Tuning a minibinder against a MarR-type helix-turn-helix protein

The target is an HTH marR-type domain-containing protein from Candidatus Pelagibacterales, possibly just one domain of it. The site combines a helical surface with neighboring strands and a loop, mixing hydrophobic and charged side chains.

Target sequence: MSDLNFNGPKGSPLLYLREDKVKESLNTFFNVSKNFEKIILDKINNDTFGIADIRCLLIINLNPGIIFNELMEELDISKQSLNRVLKKLILKNFIIQKINLEDGRKKNLYLSNQTNRMLDNILEPILKDISDAFQKSGSNSVQGFNQIISNIVKRKKNEY

Starting minibinder, 63 residues: GELTIEEAFEFLEENGLLPTFAEYLASLEEELGDEFTPDEIKVLMQQFADVAAEQLAEEEEAQ

Here is the predicted structure of the unmutated complex.
Amino acid sequence: MSDLNFNGPKGSPLLYLREDKVKESLNTFFNVSKNFEKIILDKINNDTFGIADIRCLLIINLNPGIIFNELMEELDISKQSLNRVLKKLILKNFIIQKINLEDGRKKNLYLSNQTNRMLDNILEPILKDISDAFQKSGSNSVQGFNQIISNIVKRKKNEY
Amino acid sequence: GELTIEEAFEFLEENGLLPTFAEYLASLEEELGDEFTPDEIKVLMQQFADVAAEQLAEEEEAQ
């Protein structure tokens, strides 16, 4: 039940649901995303890596041993796009695969220690900004943020 | 990667791992939906040999 009212003028109970406020929030998401991408691109300083590559490395960093299908679901990109990213990262030895010496078909994806350190260096300013914001905002605000983001992501995927 | 392509091939041959590498390569091509060029296969063989050598060395230390 969402009958809780914002303390605005009578007949306007939820100002944060006004179309202009929702549009402002959307624009803020775009600006935050663009700012993070700019920081990453400045740190990469080369033509062969892009945002998709760093996102792929981050997902493997967070989920060591992840397999192809799981990685594709997390990135929410086409198989063709994932193929291009992974082929490059494997060939350049950023992604390593644990090998079953008796069954070469079994492959789990990991980052080398060198790659993990490179990723930490690239992401450091962003991680600091997020951490500082969480600390300043407090646990209730972080819980509210997490709930809002989860509601947006679940609706997109429709938790099938 | 410390091994040259020739060293990688010899390592895999001496340890009976060429068939396992062939399975690995075929499976990787299937998952990626693409074939590797001969130069790319050389890189993959070097990587495979490096990892296999490390894993075998770890097994010897555990004895």

All structures here are predicted, and each verdict on binding is computed from them rather than measured.

At the start, the binder's second helix runs from the target's Leu101 past Lys107 to Phe68. The following binder loop meets the target's Lys87, and the third helix returns across the target's Leu91 and Ile99. Each trial mutates the working design, meaning the best so far, and its mutations stay only if it ranks higher.

Trial 1 combines S27Q and L28W in the second helix, and it ranks lower. Gln27 still lies against the target's Arg105 but lacks serine's hydrogen bond to Lys107. Trp28 trades the target's Phe68 and Lys107 for Ile90 and Leu109. Either the lost bond or the added bulk could be responsible.

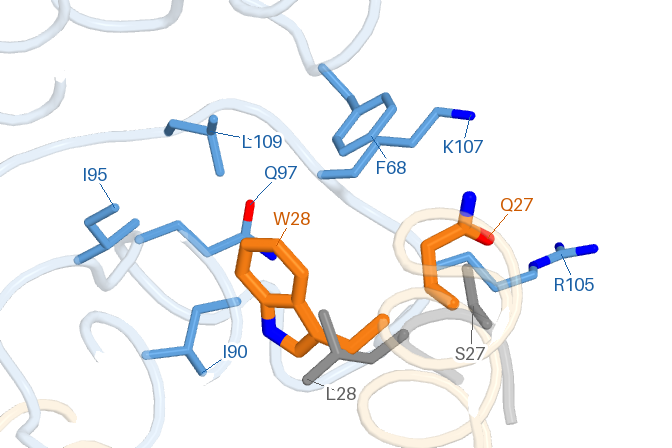
S27Q and L28W, with old side chains gray, new ones orange and target residues blue, including Phe68, Ile90 and Lys107. Only one of the repeated predictions is pictured each time, with dashes for its possible hydrogen bonds; a bond that most other predictions lack is treated as absent in the text.

Trial 2, T20Q in the same helix, leaves predicted binding about level. Threonine rests on the target's Leu101 and hydrogen-bonds to its backbone, while glutamine only grazes it. The binder's contacts with the target's Gly104 also go, and why these losses cost so little is unclear.

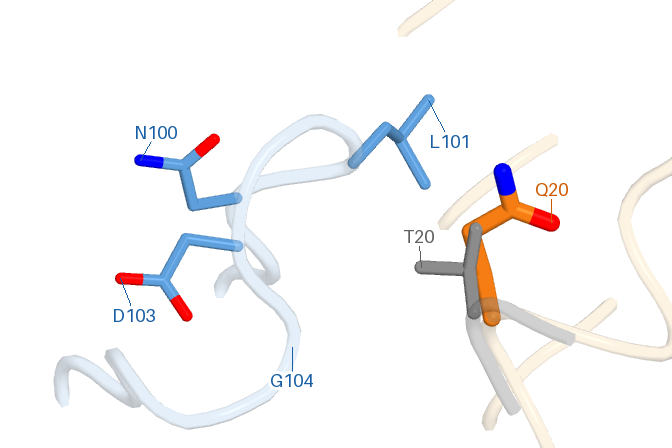
T20Q beside the target's Leu101 and Gly104.

Trial 3 puts Q47Y in the third helix and is predicted to weaken binding. Glutamine hydrogen-bonds to the target backbone at Ile90 and Leu91, whereas tyrosine bonds to the backbone at Gln97. The flexible amide probably suits the end of that target helix better.

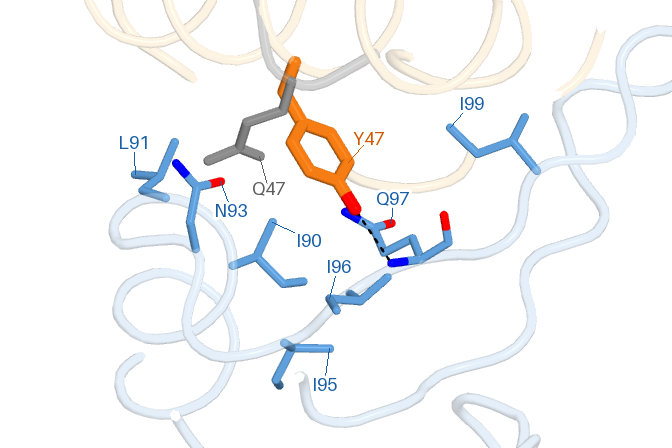
Q47Y with the target's Ile90, Leu91 and Gln97.

With E31N in the second helix, trial 4 ranks lower. Asparagine keeps contact with the target's Phe68 but loses glutamate's salt bridge to Lys107. It is uncharged, and likely too short to offer that lysine a hydrogen bond instead.

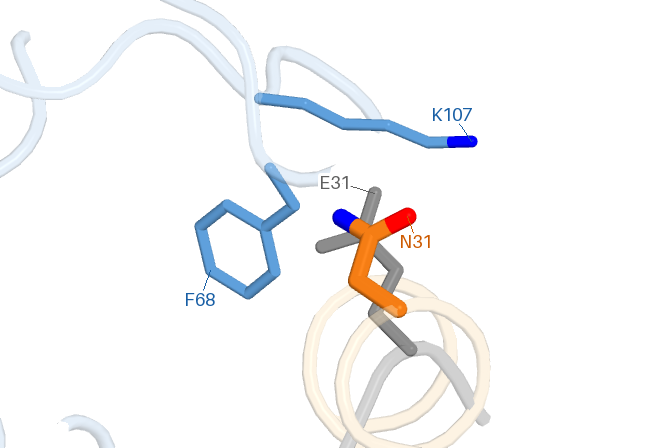
E31N near the target's Phe68 and Lys107.

Trial 5, F36T in the binder loop, is predicted to impair binding severely. Phenylalanine lies against the target's Lys87 and Leu91, and with threonine the binder can no longer be placed reliably. This suggests that the ring anchors the loop on the leucine and the lysine's hydrocarbon stem.

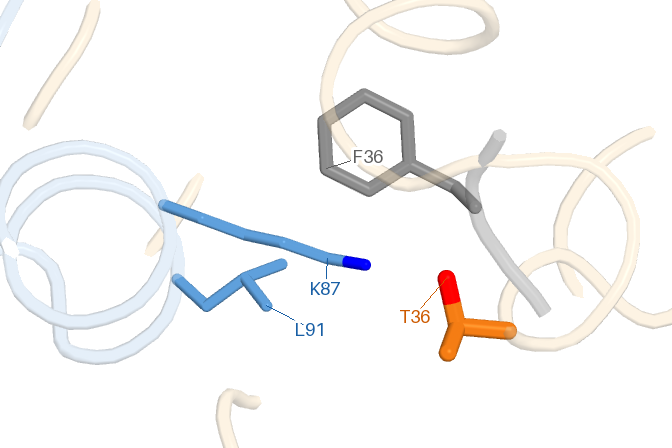
F36T overlaid on the earlier design's pose, with the target's Lys87 and Leu91.

Trial 6, E59R in the third helix, is predicted to strengthen binding. Glutamate has no stable partner, while arginine forms a salt bridge with the target's Glu102. A long, positive side chain plausibly suits this acidic stretch of the target loop. E59R joins the working design.

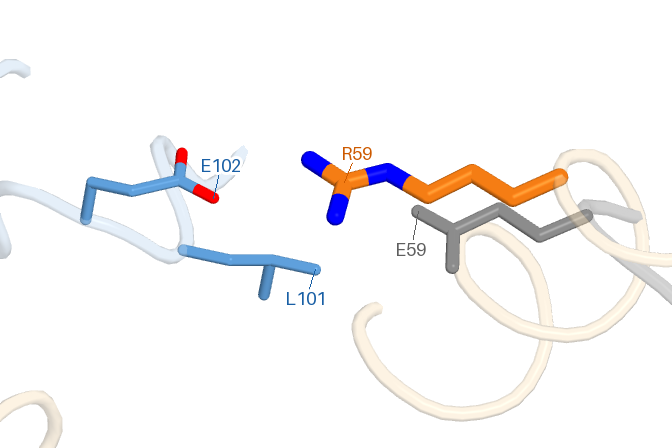
E59R with the target's Leu101 and Glu102.

V43I, also in the third helix, makes little difference to the ranking in trial 7. Isoleucine sits more fully against the target's Leu91, which valine only brushes. Other binder residues already cover that leucine, so an extra carbon may add little. Val43 stays.

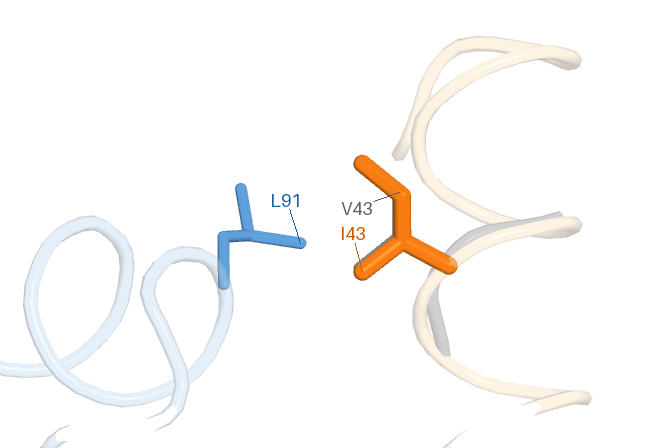
V43I beside the target's Leu91.

Trial 8 pairs E31I with F36L and ranks far lower. Ile31 still meets the target's Phe68 and adds a backbone hydrogen bond to Asn83, but the Lys107 salt bridge is gone. Leu36 hardly reaches the target's Lys87 and leaves Leu91, and the binder's Glu35 loses its backbone bond to Lys87. Both mutations may contribute.

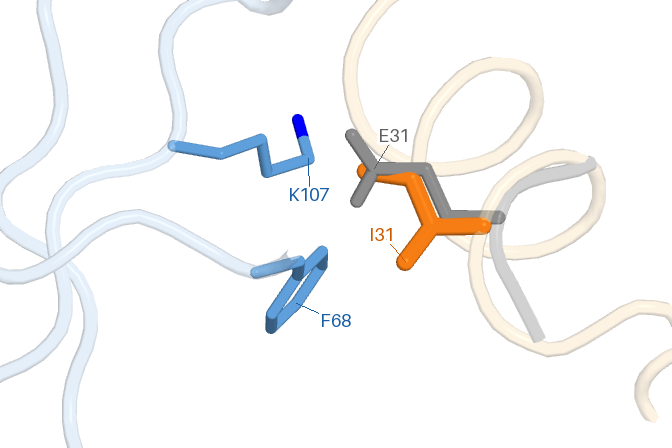
E31I with the target's Phe68 and Lys107.

In trial 9, E40F in the third helix is predicted to weaken binding. The ring contacts the target's Lys87, Ile90 and Leu91 at the cost of a salt bridge to that lysine. The binder's Phe36 and Leu44 come off Leu91, and its Glu35 loses the backbone bond, so the ring seems to displace useful neighbors.

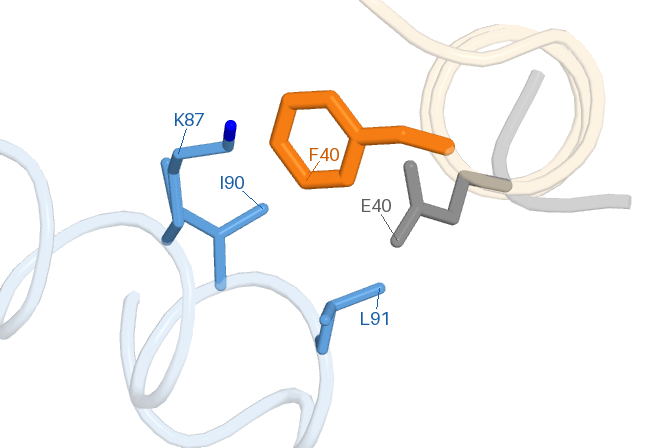
E40F with the target's Lys87, Ile90 and Leu91.

Trial 10 makes L28N in the second helix, and it ranks higher. Asparagine keeps leucine's contact with the target's Lys107 and adds a hydrogen bond to Gln97, suggesting that a compact polar group suits this spot. The binder's Tyr24 and Arg59 also settle against the target's Ile99 and Leu101, respectively. L28N is carried forward.

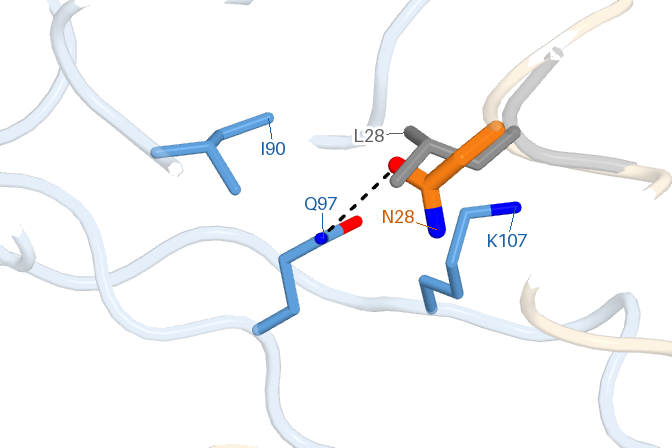
L28N with the target's Ile90, Gln97 and Lys107.

At the same position, N28R in trial 11 is predicted to weaken binding sharply. Arginine touches the target's Ile90 and Lys107 but gives up the Gln97 bond. The binder's Tyr24 and Glu35 also lose their contacts with the target's Ile99 and Lys87, respectively. Bulk may be the trouble, as suspected for tryptophan, along with a positive charge beside a lysine.

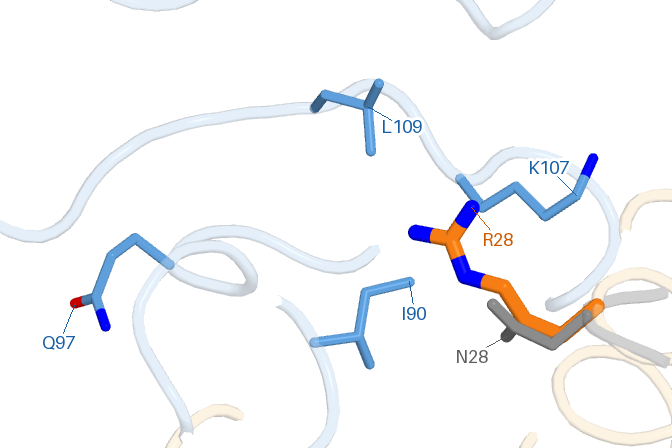
N28R among the target's Ile90, Gln97, Lys107 and Leu109.

Trial 12 combines E31Q with the loop mutation E35D and ranks about the same, so neither is kept. Gln31 replaces the salt bridge to the target's Lys107 with a hydrogen bond, hinting that reach matters more than charge here. Asp35 retains the bond to the target's Lys87, which uses the binder's backbone.

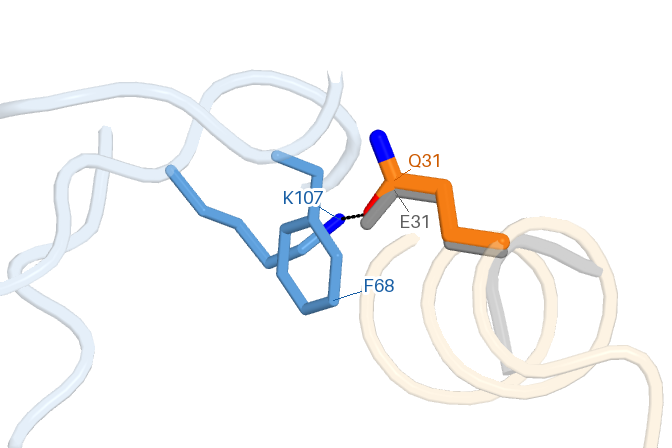
E31Q beside the target's Phe68 and Lys107.

Trial 13 brings Y24F in the second helix and G33D in the loop, together predicted to improve binding. Phe24 loses tyrosine's hydrogen bond to the target's Gln97 but still nestles among Gln97, Ile99, Gly104 and Lys107. Asp33, like glycine, only skims the target's Asn83, and the binder's Gln47 loses its bond to the target's Leu91. The contacts do not explain the gain, and neither mutation can be credited alone. Both enter the working design.

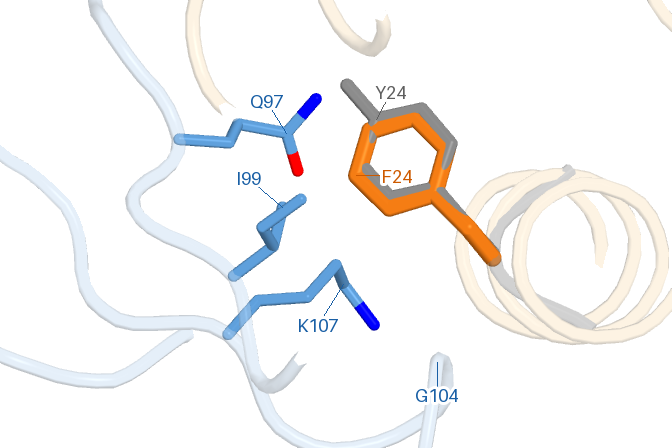
Y24F among the target's Gln97, Ile99, Gly104 and Lys107.

Predicted binding is essentially unchanged by E10A in trial 14, and Glu10 stays. Neither side chain makes lasting contact with the target from this first-helix position, which probably accounts for the result.

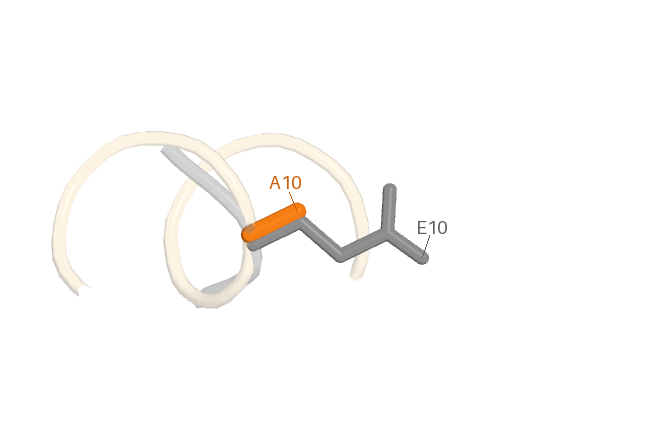
E10A, with no target residue near enough to draw.

Trial 15 changes the loop with D34S and E35D, and the ranking holds steady. Ser34 hydrogen-bonds to the target's Lys87 in place of a salt bridge, and Asp35 keeps the backbone bond to it. A neutral polar partner appears sufficient at binder position 34. Neither mutation is kept.

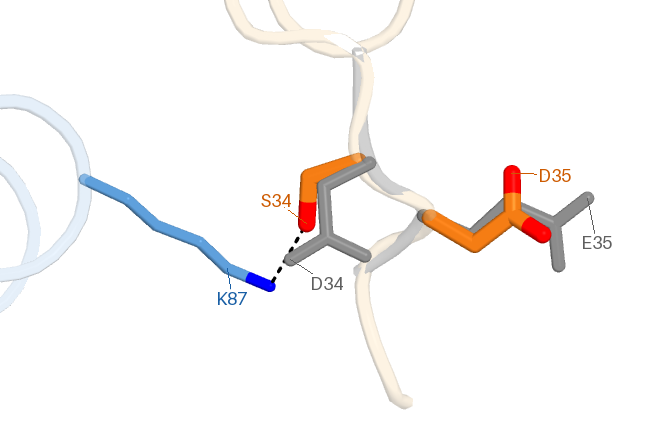
D34S and E35D with the target's Lys87.

Trial 16 joins F36V in the loop to V51F in the third helix and is predicted to impair binding greatly. Val36 has no lasting hold on the target. Phe51 keeps the target's Lys98 and Ile99 and adds Leu101, but the binder's Leu17 leaves that leucine and its Gln55 loses a bond to the target's Ile99 backbone. Removing the ring at 36 is a likely cause given trial 5, though V51F is not tested alone.

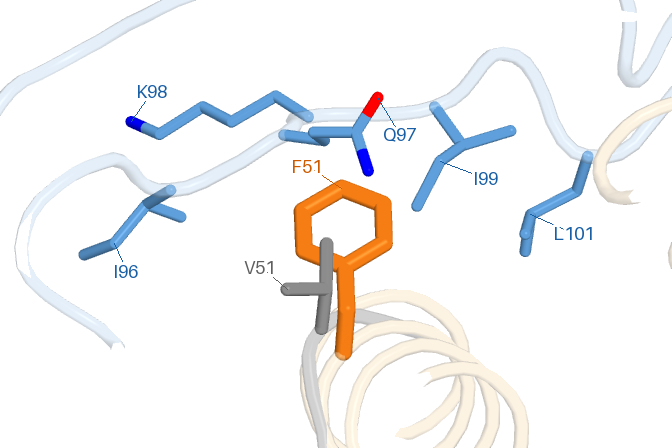
V51F with the target's Lys98, Ile99 and Leu101.

The best design comes from trial 13 and carries Y24F, L28N, G33D and E59R. It ranks far higher than the start, and its interface is confidently predicted.

Final sequence: GELTIEEAFEFLEENGLLPTFAEFLASNEEELDDEFTPDEIKVLMQQFADVAAEQLAEREEAQ

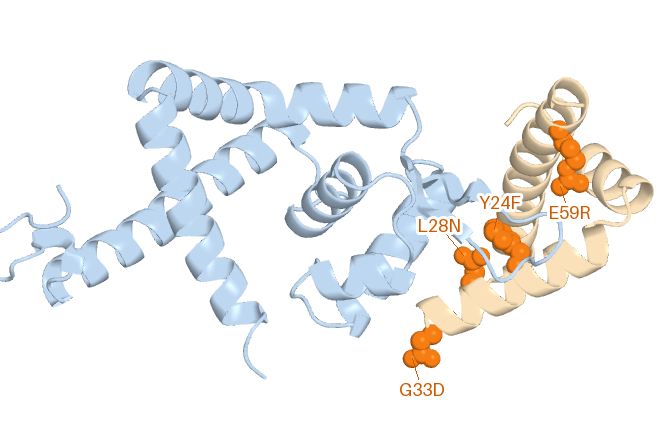
The final complex, with the target pale blue, the binder pale orange and side chains changed from the start as orange spheres.

Against this target, the predictions favor phenylalanine at binder position 36, over the target's Lys87 and Leu91, with the binder's Glu40 pairing with that lysine. They also favor well-matched polar partners: a compact asparagine at 28 for the target's Gln97, glutamate or perhaps glutamine at 31 for its Lys107, glutamine at 47 for its Ile90 backbone, and arginine at 59 for its Glu102. The best model rests an aromatic ring at 24 on the target's strands and covers the target's Ile99 and Leu101 with hydrophobic side chains.

The predictions argue against smaller side chains at binder position 36, bulky or positive ones at 28, aromatic rings at 40 or 47, and residues at 31 that cannot bond to the target's Lys107.